# Reshaping an antibody's interface with a bacterial cold shock protein

The antibody Fv in these designs covers a β-sheet face of probable cold shock protein A, a bacterial protein, along with nearby loops and a short helix. Exposed aromatic rings share this surface with acidic and basic side chains.

Target sequence: MAHGTVKWFDSKKGFGFITADDGGPDVFVDYTEVEGSGFRSLEEGQRVRFDIRRAKAGPEARGVQILR

Starting Fv: VH: QVQLVESGGGVVRPGRSLRLSCAASGFTFASHEMNWVRQAPGKGLEWVAYISLSGDEKYYRDSVKGRFTISRDDSKNTLYLQMNSLRTEDTAVYYCARRGRRRDARTLIRDGLDVWGLGTTVTVSS VL: DIVMTQSPLSLSVTPGEPASISCRSSQSLLDSDGNYVLDWYLQKPGHSPQLLIYLASNRFSGVPDRFSGSGSGTEYTLKISRVEAEDVGVYYCMQLVQLPYTFGQGTKLEIK

In silico complex, binder last:
């Protein structure tokens, strides 16, 4: 379980990147990993909680939850 | 195995309706924009309709606008094409096709239409 | 709408010889990301279309390296360096830069 800040998110293409609090490479996020129903998107600066999975192209977020 | 399978084609008279389905498997269906493409007998390929990731944006070729409705049900991994007021000119093989989507380091590459179904035949005749 | 014009519409090639197919668009296919969003597809007899080239010049996975794409702006070319019997079919260019998406008329490739 990691915490971070949304670096940017493209809602048309459905992906973005998170800056992890613990450092390391930016974490890729696909919109399908954002928890919720209906329209799922992120905005720059949002605080998030997530799990990290390693993938060929770099770390990817799983189960992204927007924090208040 | 990544796969798209169309169904729902048939022979109908002009003015009738058909609903095409496209069942997806082997990939995350919700991550892909989807399209319908058709091909009349002996003719070239013709794009018909598009639906966005969210399903909120839909576009149609002019000749089917107002008569056809594209939709998706991501919980069932299925794309649909509702075809109303069918005309003889709509006679074709109908393909569903996904827009490719893969991660490249710091960006997302949208390949062309990288997966196609086998097609389902719609014949509209009196 | 963007009109896509292919030439030639029919091509007869001796096995082992090169082939070249042109595609011209009525306007630039440059997108906001700086890519020329022009694809090439092959439809073999009795089969559904298959992607060969995307973004003008990138070979899709599994496509033999005898296929190459080039071009920019409004003019694009698909080349086959040595035509094989399995390359028979109809080749289509397609723009995916703006809706409505549009195909060229197709180029039928045959073996002499």
């Amino acid at each position: 379980m990691a915490h971070g800040t949304v670096k940017w998110f493209d809602s048309k293409k459905g992906f973005g990147f998170i800056t992890a609090d613990d450092g390391g490479p930016d974490v890729f996020v696909d919109y399908t990993e954002v928890e919720g129903s209906g329209f799922r998107s992120l905005e720059e600066g949002q605080r998030v909680r997530f799990d990290i999975r390693r993938a060929k192209a770099g770390p990817e977020a799983r189960g992204v939850q927007i924090l208040r | 195995q990544v796969q798209l399978v169309e169904s729902g084609g048939g022979v109908v008279r002009p003015g009738r309706s058909l609903r095409l389905s496209c069942a997806a498997s082997g990939f995350t269906f919700a991550s892909h924009e989807m399209n319908w493409v058709r091909q009349a007998p002996g003719k070239g390929l013709e794009w018909v309709a598009y639906i966005s990731l969210s399903g909120d944006e839909k576009y149609y070729r002019d000749s089917v606008k107002g008569r056809f409705t594209i939709s998706r049900d991501d919980s069932k991994n299925t794309l649909y094409l509702q075809m109303n007021s069918l005309r003889t000119e709509d006679t074709a093989v109908y393909y569903c096709a996904r827009r490719g989507r893969r991660r490249d380091a710091r960006t997302l590459i949208r390949d062309g239409l990288d997966v196609w179904g086998l097609g389902t035949t719609v014949t509209v005749s009196s | 709408d963007i009109v896509m014009t292919q030439s030639p519409l029919s091509l007869s090639v001796t096995p082992g010889e090169p082939a070249s197919i042109s595609c011209r668009s009525s306007q630039s296919l440059l997108d906001s990301d700086g890519n020329y969003v022009l694809d090439w597809y092959l439809q073999k007899p009795g089969h559904s279309p298959q992607l060969l080239i995307y973004l003008a010049s990138n070979r899709f996975s599994g496509v033999p390296d005898r296929f190459s794409g080039s071009g920019s702006g409004t003019e694009y070319t698909l080349k086959i360096s040595r035509v094989e019997a399995e390359d028979v079919g109809v080749y289509y260019c397609m723009q995916l830069v703006q809706l409505p998406y549009t195909f060229g008329q197709g180029t039928k490739l045959e073996i002499k």

All structures here are computed, and the effect of each change is a prediction rather than a measurement. Residues are numbered sequentially along each chain, not by an antibody scheme.

At the start, heavy-chain Arg101, Arg103 and Arg106 of CDR-H3 form salt bridges with target Asp30, Glu60 and Asp26 respectively, while heavy-chain Leu108 lies against target Phe15 and Phe28. Heavy-chain Ala30 and Leu53 meet target Tyr31, and light-chain Asp33 pairs with target Lys13. Each mutant is built on the running best and compared with it.

## The short helix and nearby aromatic rings

With heavy-chain S31R, the predicted grip on the target tightens. Serine at this CDR-H1 position only grazes target Asp30 and Thr32. Arginine rests against both, hydrogen-bonds to Thr32 and forms salt bridges with target Asp30 and Glu33. A long, positive side chain appears to suit this acidic patch, and the change is carried forward.

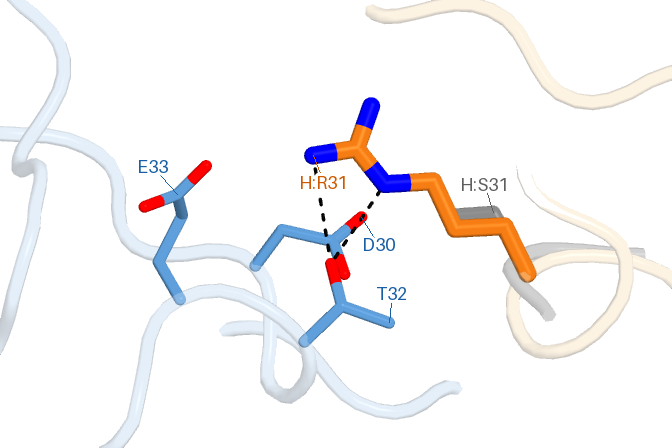
Heavy-chain S31R beside target Asp30, Thr32 and Glu33, with the old side chain gray, the new one orange and target residues blue. Only one of the repeated predictions is pictured each time, with dashes for its possible hydrogen bonds; a bond that most other predictions lack is treated as absent in the text.

The complex bearing heavy-chain S54I + L108F is predicted to be looser than with the running best. In CDR-H2, Ile54 keeps serine's contact with target Phe39 and adds Tyr31, while Phe108 reaches target Phe28 as well as Phe15. However, heavy-chain Leu53 leaves target Phe39, Arg103 loses its hydrogen bond to target Ala57, and Arg106 leaves target Phe17. The extra bulk may displace neighbours, though neither change can be blamed alone.

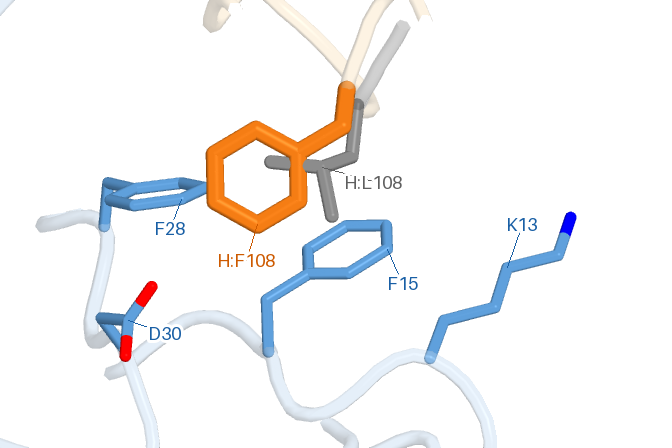
Heavy-chain L108F with target Lys13, Phe15, Phe28 and Asp30.

For heavy-chain R31G, the computed outcome is a loss of engagement. Glycine merely brushes target Tyr31 and Thr32, giving up arginine's salt bridges and hydrogen bond. A new contact between heavy-chain Thr28 and target Thr32 apparently cannot compensate.

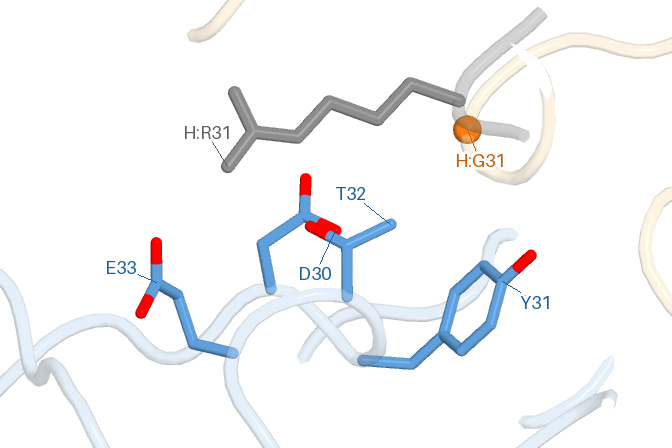
Heavy-chain R31G with target Asp30, Tyr31, Thr32 and Glu33.

The heavy-chain S54N mutant is expected to associate about as readily as the running best. Asparagine touches target Tyr31 as well as Phe39, but heavy-chain Leu53 loses Phe39. The effects may cancel, and serine stays.

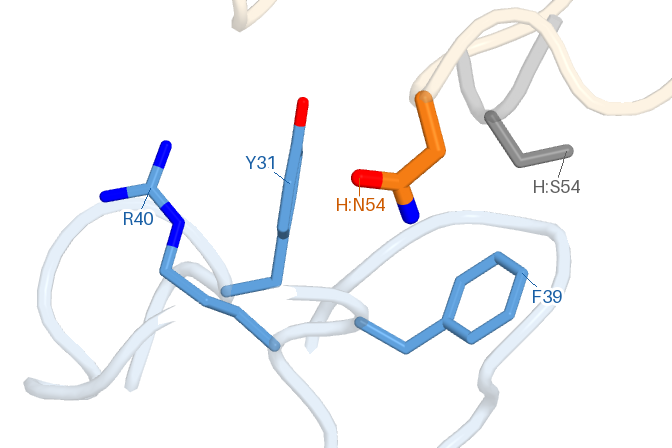
Heavy-chain S54N with target Tyr31, Phe39 and Arg40.

## The sheet beneath CDR-H3

With heavy-chain R31Q + R103T, the predicted grip loosens sharply, and the antibody cannot be placed reliably. In the running best, Arg103 lies along target Phe28, hydrogen-bonds to the backbone of target Ala57, Gly58 and Pro59, and pairs with Glu60. Both changes remove a positive charge facing acidic residues, so their shares cannot be separated.

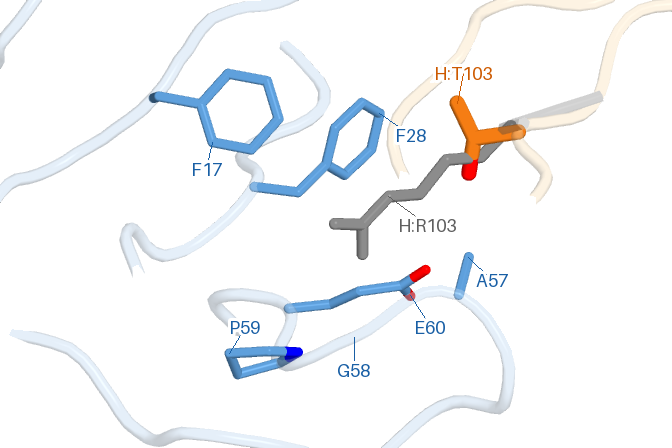
Heavy-chain R103T laid onto the earlier design's pose, with target Phe17, Phe28 and Ala57 through Glu60.

The complex bearing heavy-chain R103S alone is modelled as far looser, again with no dependable binding geometry. This isolates position 103: serine is probably too short to reach the target backbone and has no charge to offer target Glu60.

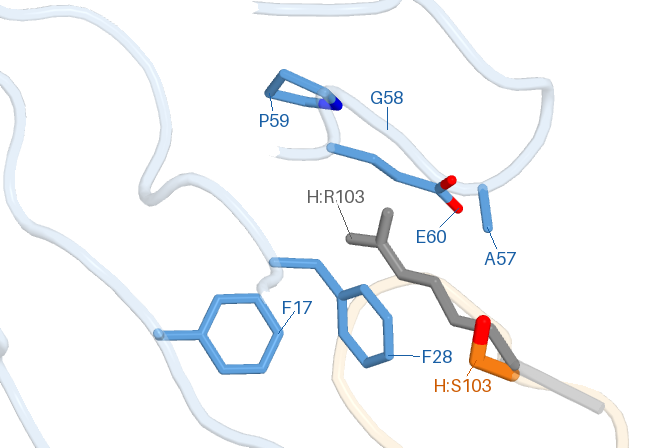
Heavy-chain R103S laid onto the earlier design's pose, with target Phe17, Phe28 and Ala57 through Glu60.

For heavy-chain S54N + T107G, computed engagement is essentially unchanged. Asn54 rests on target Phe39 as serine does. Thr107 has no stable target contact, and Gly107 only skims target Phe15, Phe17 and Phe28. Heavy-chain Leu53 and Arg106 lose aromatic contacts, but Arg106 also escapes the like charge of target Lys7, a possible offset. Neither change is kept.

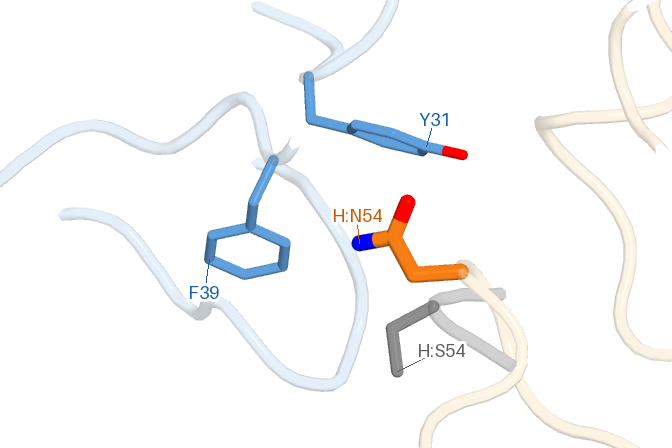
Heavy-chain S54N with target Tyr31 and Phe39.

The heavy-chain R103L + R106L mutant is expected to associate far less readily, and its placement is uncertain. Leucines cannot reproduce the salt bridges to target Glu60 and Asp26. Given the serine result, losing Arg103 could be explanation enough.

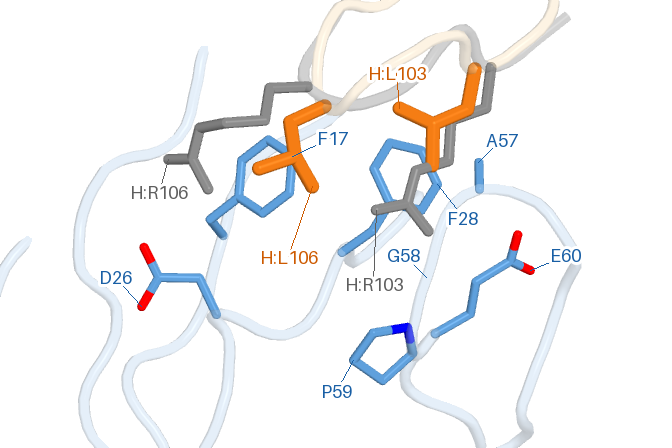
Heavy-chain R103L + R106L with target Phe17, Asp26, Phe28 and Ala57 through Glu60.

With heavy-chain D104T, the predicted grip tightens. Aspartate makes no lasting target contact, threonine only brushes target Phe17 and Ala57, and heavy-chain Arg106 stops packing against Phe17. These contacts do not explain the gain. Thr104 joins Arg31 in the running best.

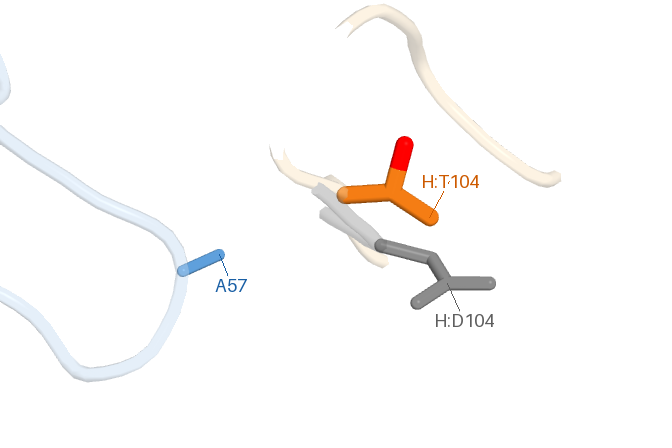
Heavy-chain D104T with target Ala57.

The complex bearing heavy-chain R103L is predicted to be far looser. Leucine still sits against target Phe28, Ala57 and Glu60, but the salt bridge and the hydrogen bonds to target Gly58 and Pro59 disappear. Because much of the packing survives, arginine's polar tip seems to be what matters.

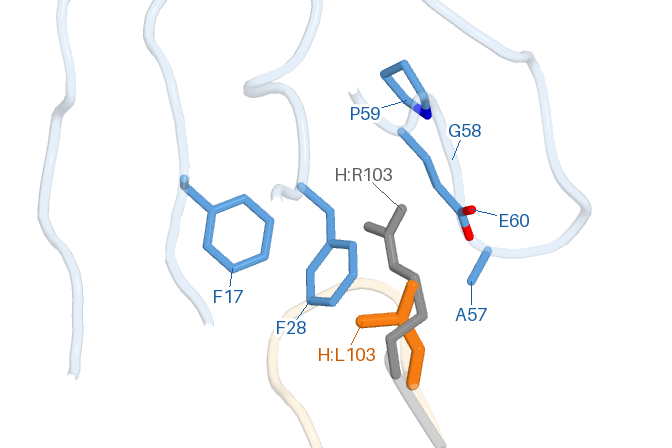
Heavy-chain R103L with target Phe17, Phe28 and Ala57 through Glu60.

## The lysine loop and the adjoining sheet

For heavy-chain E57H + light-chain D33F, the computed outcome is a large loss, with no trustworthy model of the complex. Beforehand, Glu57 only grazes target Lys12, whereas Asp33 forms a salt bridge with target Lys13. Losing that bridge is a plausible cause, but both changes remove negative charge near this basic loop.

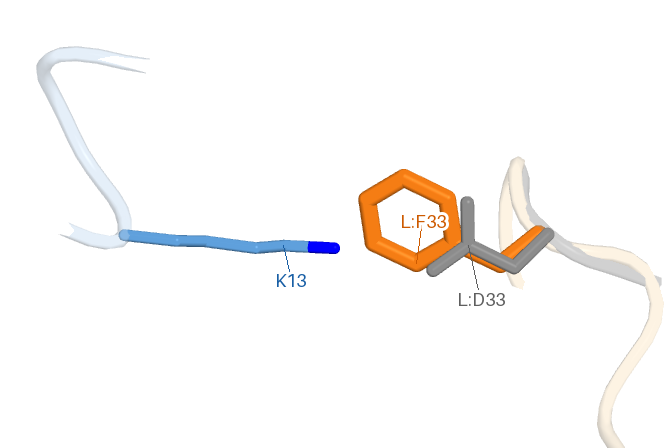
Light-chain D33F laid onto the earlier design's pose, with target Lys13.

The heavy-chain R103I mutant is expected to associate far less readily, and it settles into no clear position. Like leucine, isoleucine has no side-chain group that could bond to the target backbone or pair with target Glu60.

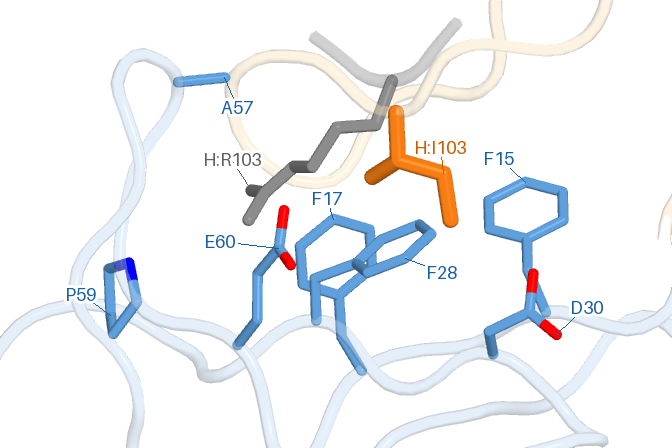
Heavy-chain R103I laid onto the earlier design's pose, with target residues including Phe28, Ala57, Pro59 and Glu60.

With heavy-chain L53I + R101L, the predicted grip loosens. Ile53 preserves leucine's contacts with target Lys13, Tyr31 and Phe39. Leu101 gives up hydrogen bonds to the backbone of target Lys13 and Gly14 and the salt bridge to Asp30, while heavy-chain Arg31 loses its bonds to target Thr32 and Glu33. The contacts point toward position 101, although no mutant isolates it.

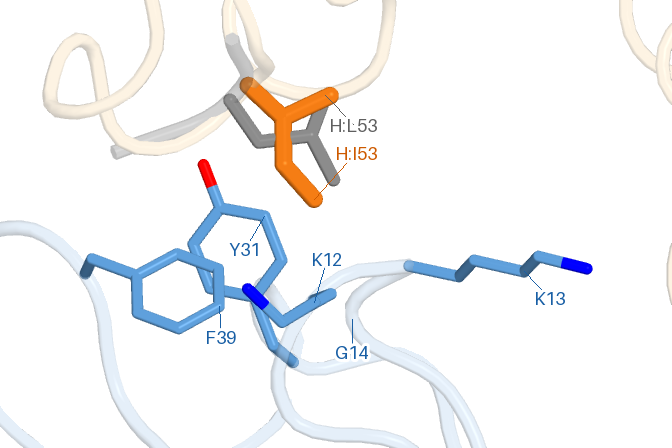
Heavy-chain L53I with target Lys12, Lys13, Gly14, Tyr31 and Phe39.

The complex bearing heavy-chain R31S + R110I is modelled as far looser, with an unresolved arrangement. Replacing Arg110 in CDR-H3 removes a positive charge near target Lys13, but restoring Ser31 sacrifices the salt bridges at the acidic patch. That sacrifice probably contributes, while isoleucine's own effect is unknown.

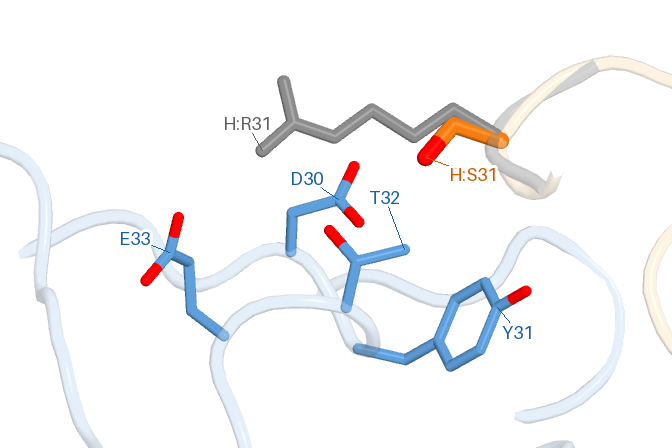
Heavy-chain R31S laid onto the earlier design's pose, with target Asp30, Tyr31, Thr32 and Glu33.

## The loop around target Phe39 and the aromatic face

For heavy-chain S54Q + R110L, the computed outcome is a large improvement in engagement. Where serine packs only against target Phe39, glutamine also reaches Tyr31 and Arg40 and hydrogen-bonds to the Arg40 backbone, a bond the shorter asparagine does not make. Leu110 lightly touches target Lys13 without arginine's repelling charge. Heavy-chain Asp56 replaces Leu53 against target Phe39, and heavy-chain Arg103 loses packing against target Glu60 but keeps the salt bridge. Longer reach, relieved repulsion or both may explain the gain, and the pair is carried forward.

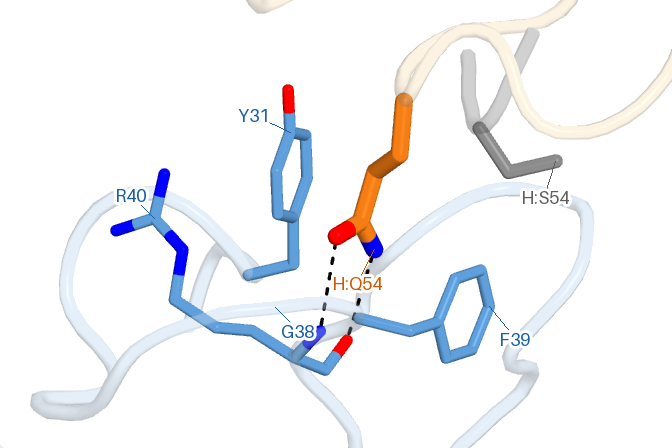
Heavy-chain S54Q with target Tyr31, Gly38, Phe39 and Arg40.

The heavy-chain R106L mutant is expected to associate about as readily as the running best. By now Arg106 has no salt bridge and only skims target Trp8 and Phe17, as does leucine. Little seems to be at stake, and arginine stays.

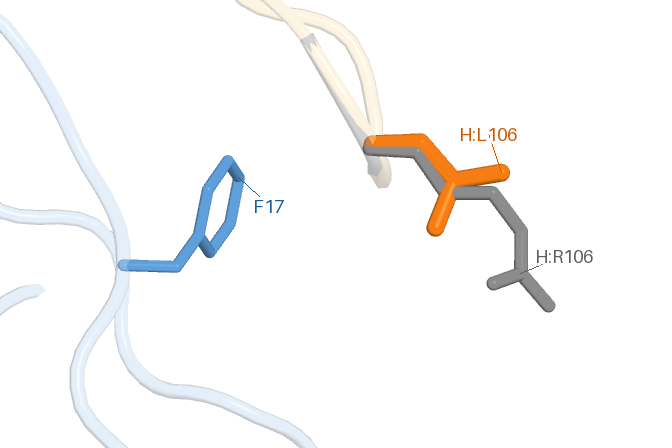
Heavy-chain R106L with target Phe17.

With heavy-chain R103I on this newer background, the predicted grip loosens. Isoleucine retains contact with target Phe28 but loses Ala57, Gly58, Pro59 and Glu60. The penalty is plain, though smaller than before, perhaps because the rest of the interface now holds the antibody in place.

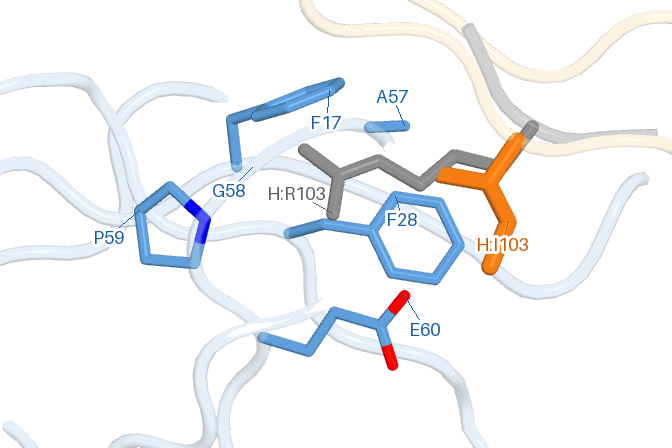
Heavy-chain R103I with target Phe17, Phe28 and Ala57 through Glu60.

## The whole interface

The best design overall carries heavy-chain S31R + S54Q + D104T + R110L. Its interface is confidently modelled, and it is predicted to bind far better than the start.

Final Fv: VH: QVQLVESGGGVVRPGRSLRLSCAASGFTFARHEMNWVRQAPGKGLEWVAYISLQGDEKYYRDSVKGRFTISRDDSKNTLYLQMNSLRTEDTAVYYCARRGRRRTARTLILDGLDVWGLGTTVTVSS VL: DIVMTQSPLSLSVTPGEPASISCRSSQSLLDSDGNYVLDWYLQKPGHSPQLLIYLASNRFSGVPDRFSGSGSGTEYTLKISRVEAEDVGVYYCMQLVQLPYTFGQGTKLEIK

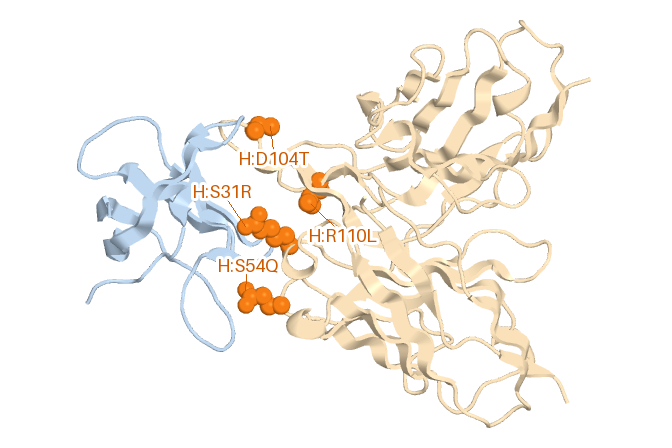
The final complex, with the target pale blue, the binder pale orange and side chains that differ from the start as orange spheres.

The predictions favor arginine at heavy-chain 103, where it joins aromatic packing to backbone hydrogen bonds and a salt bridge with target Glu60, and at heavy-chain 31, facing target Asp30 and Glu33. They also prefer threonine to aspartate at heavy-chain 104, for unclear reasons. On the weaker evidence of paired changes, they favor the long, polar Gln54, neutral Leu110 and positive Arg101 in the heavy chain, with acidic light-chain Asp33 opposite target Lys13. Heavy-chain Leu53 and Leu108 supply hydrophobic contact with the target's rings.

The predictions argue against small or purely hydrophobic replacements for the arginines at heavy-chain 31 and 103 and, more tentatively, against positive charge beside target Lys13 or added hydrophobic bulk at heavy-chain 54 and 108 together. Although this surface is rich in aromatic rings, the favored binder combines packing against them with matched charges and hydrogen bonds to the target's backbone.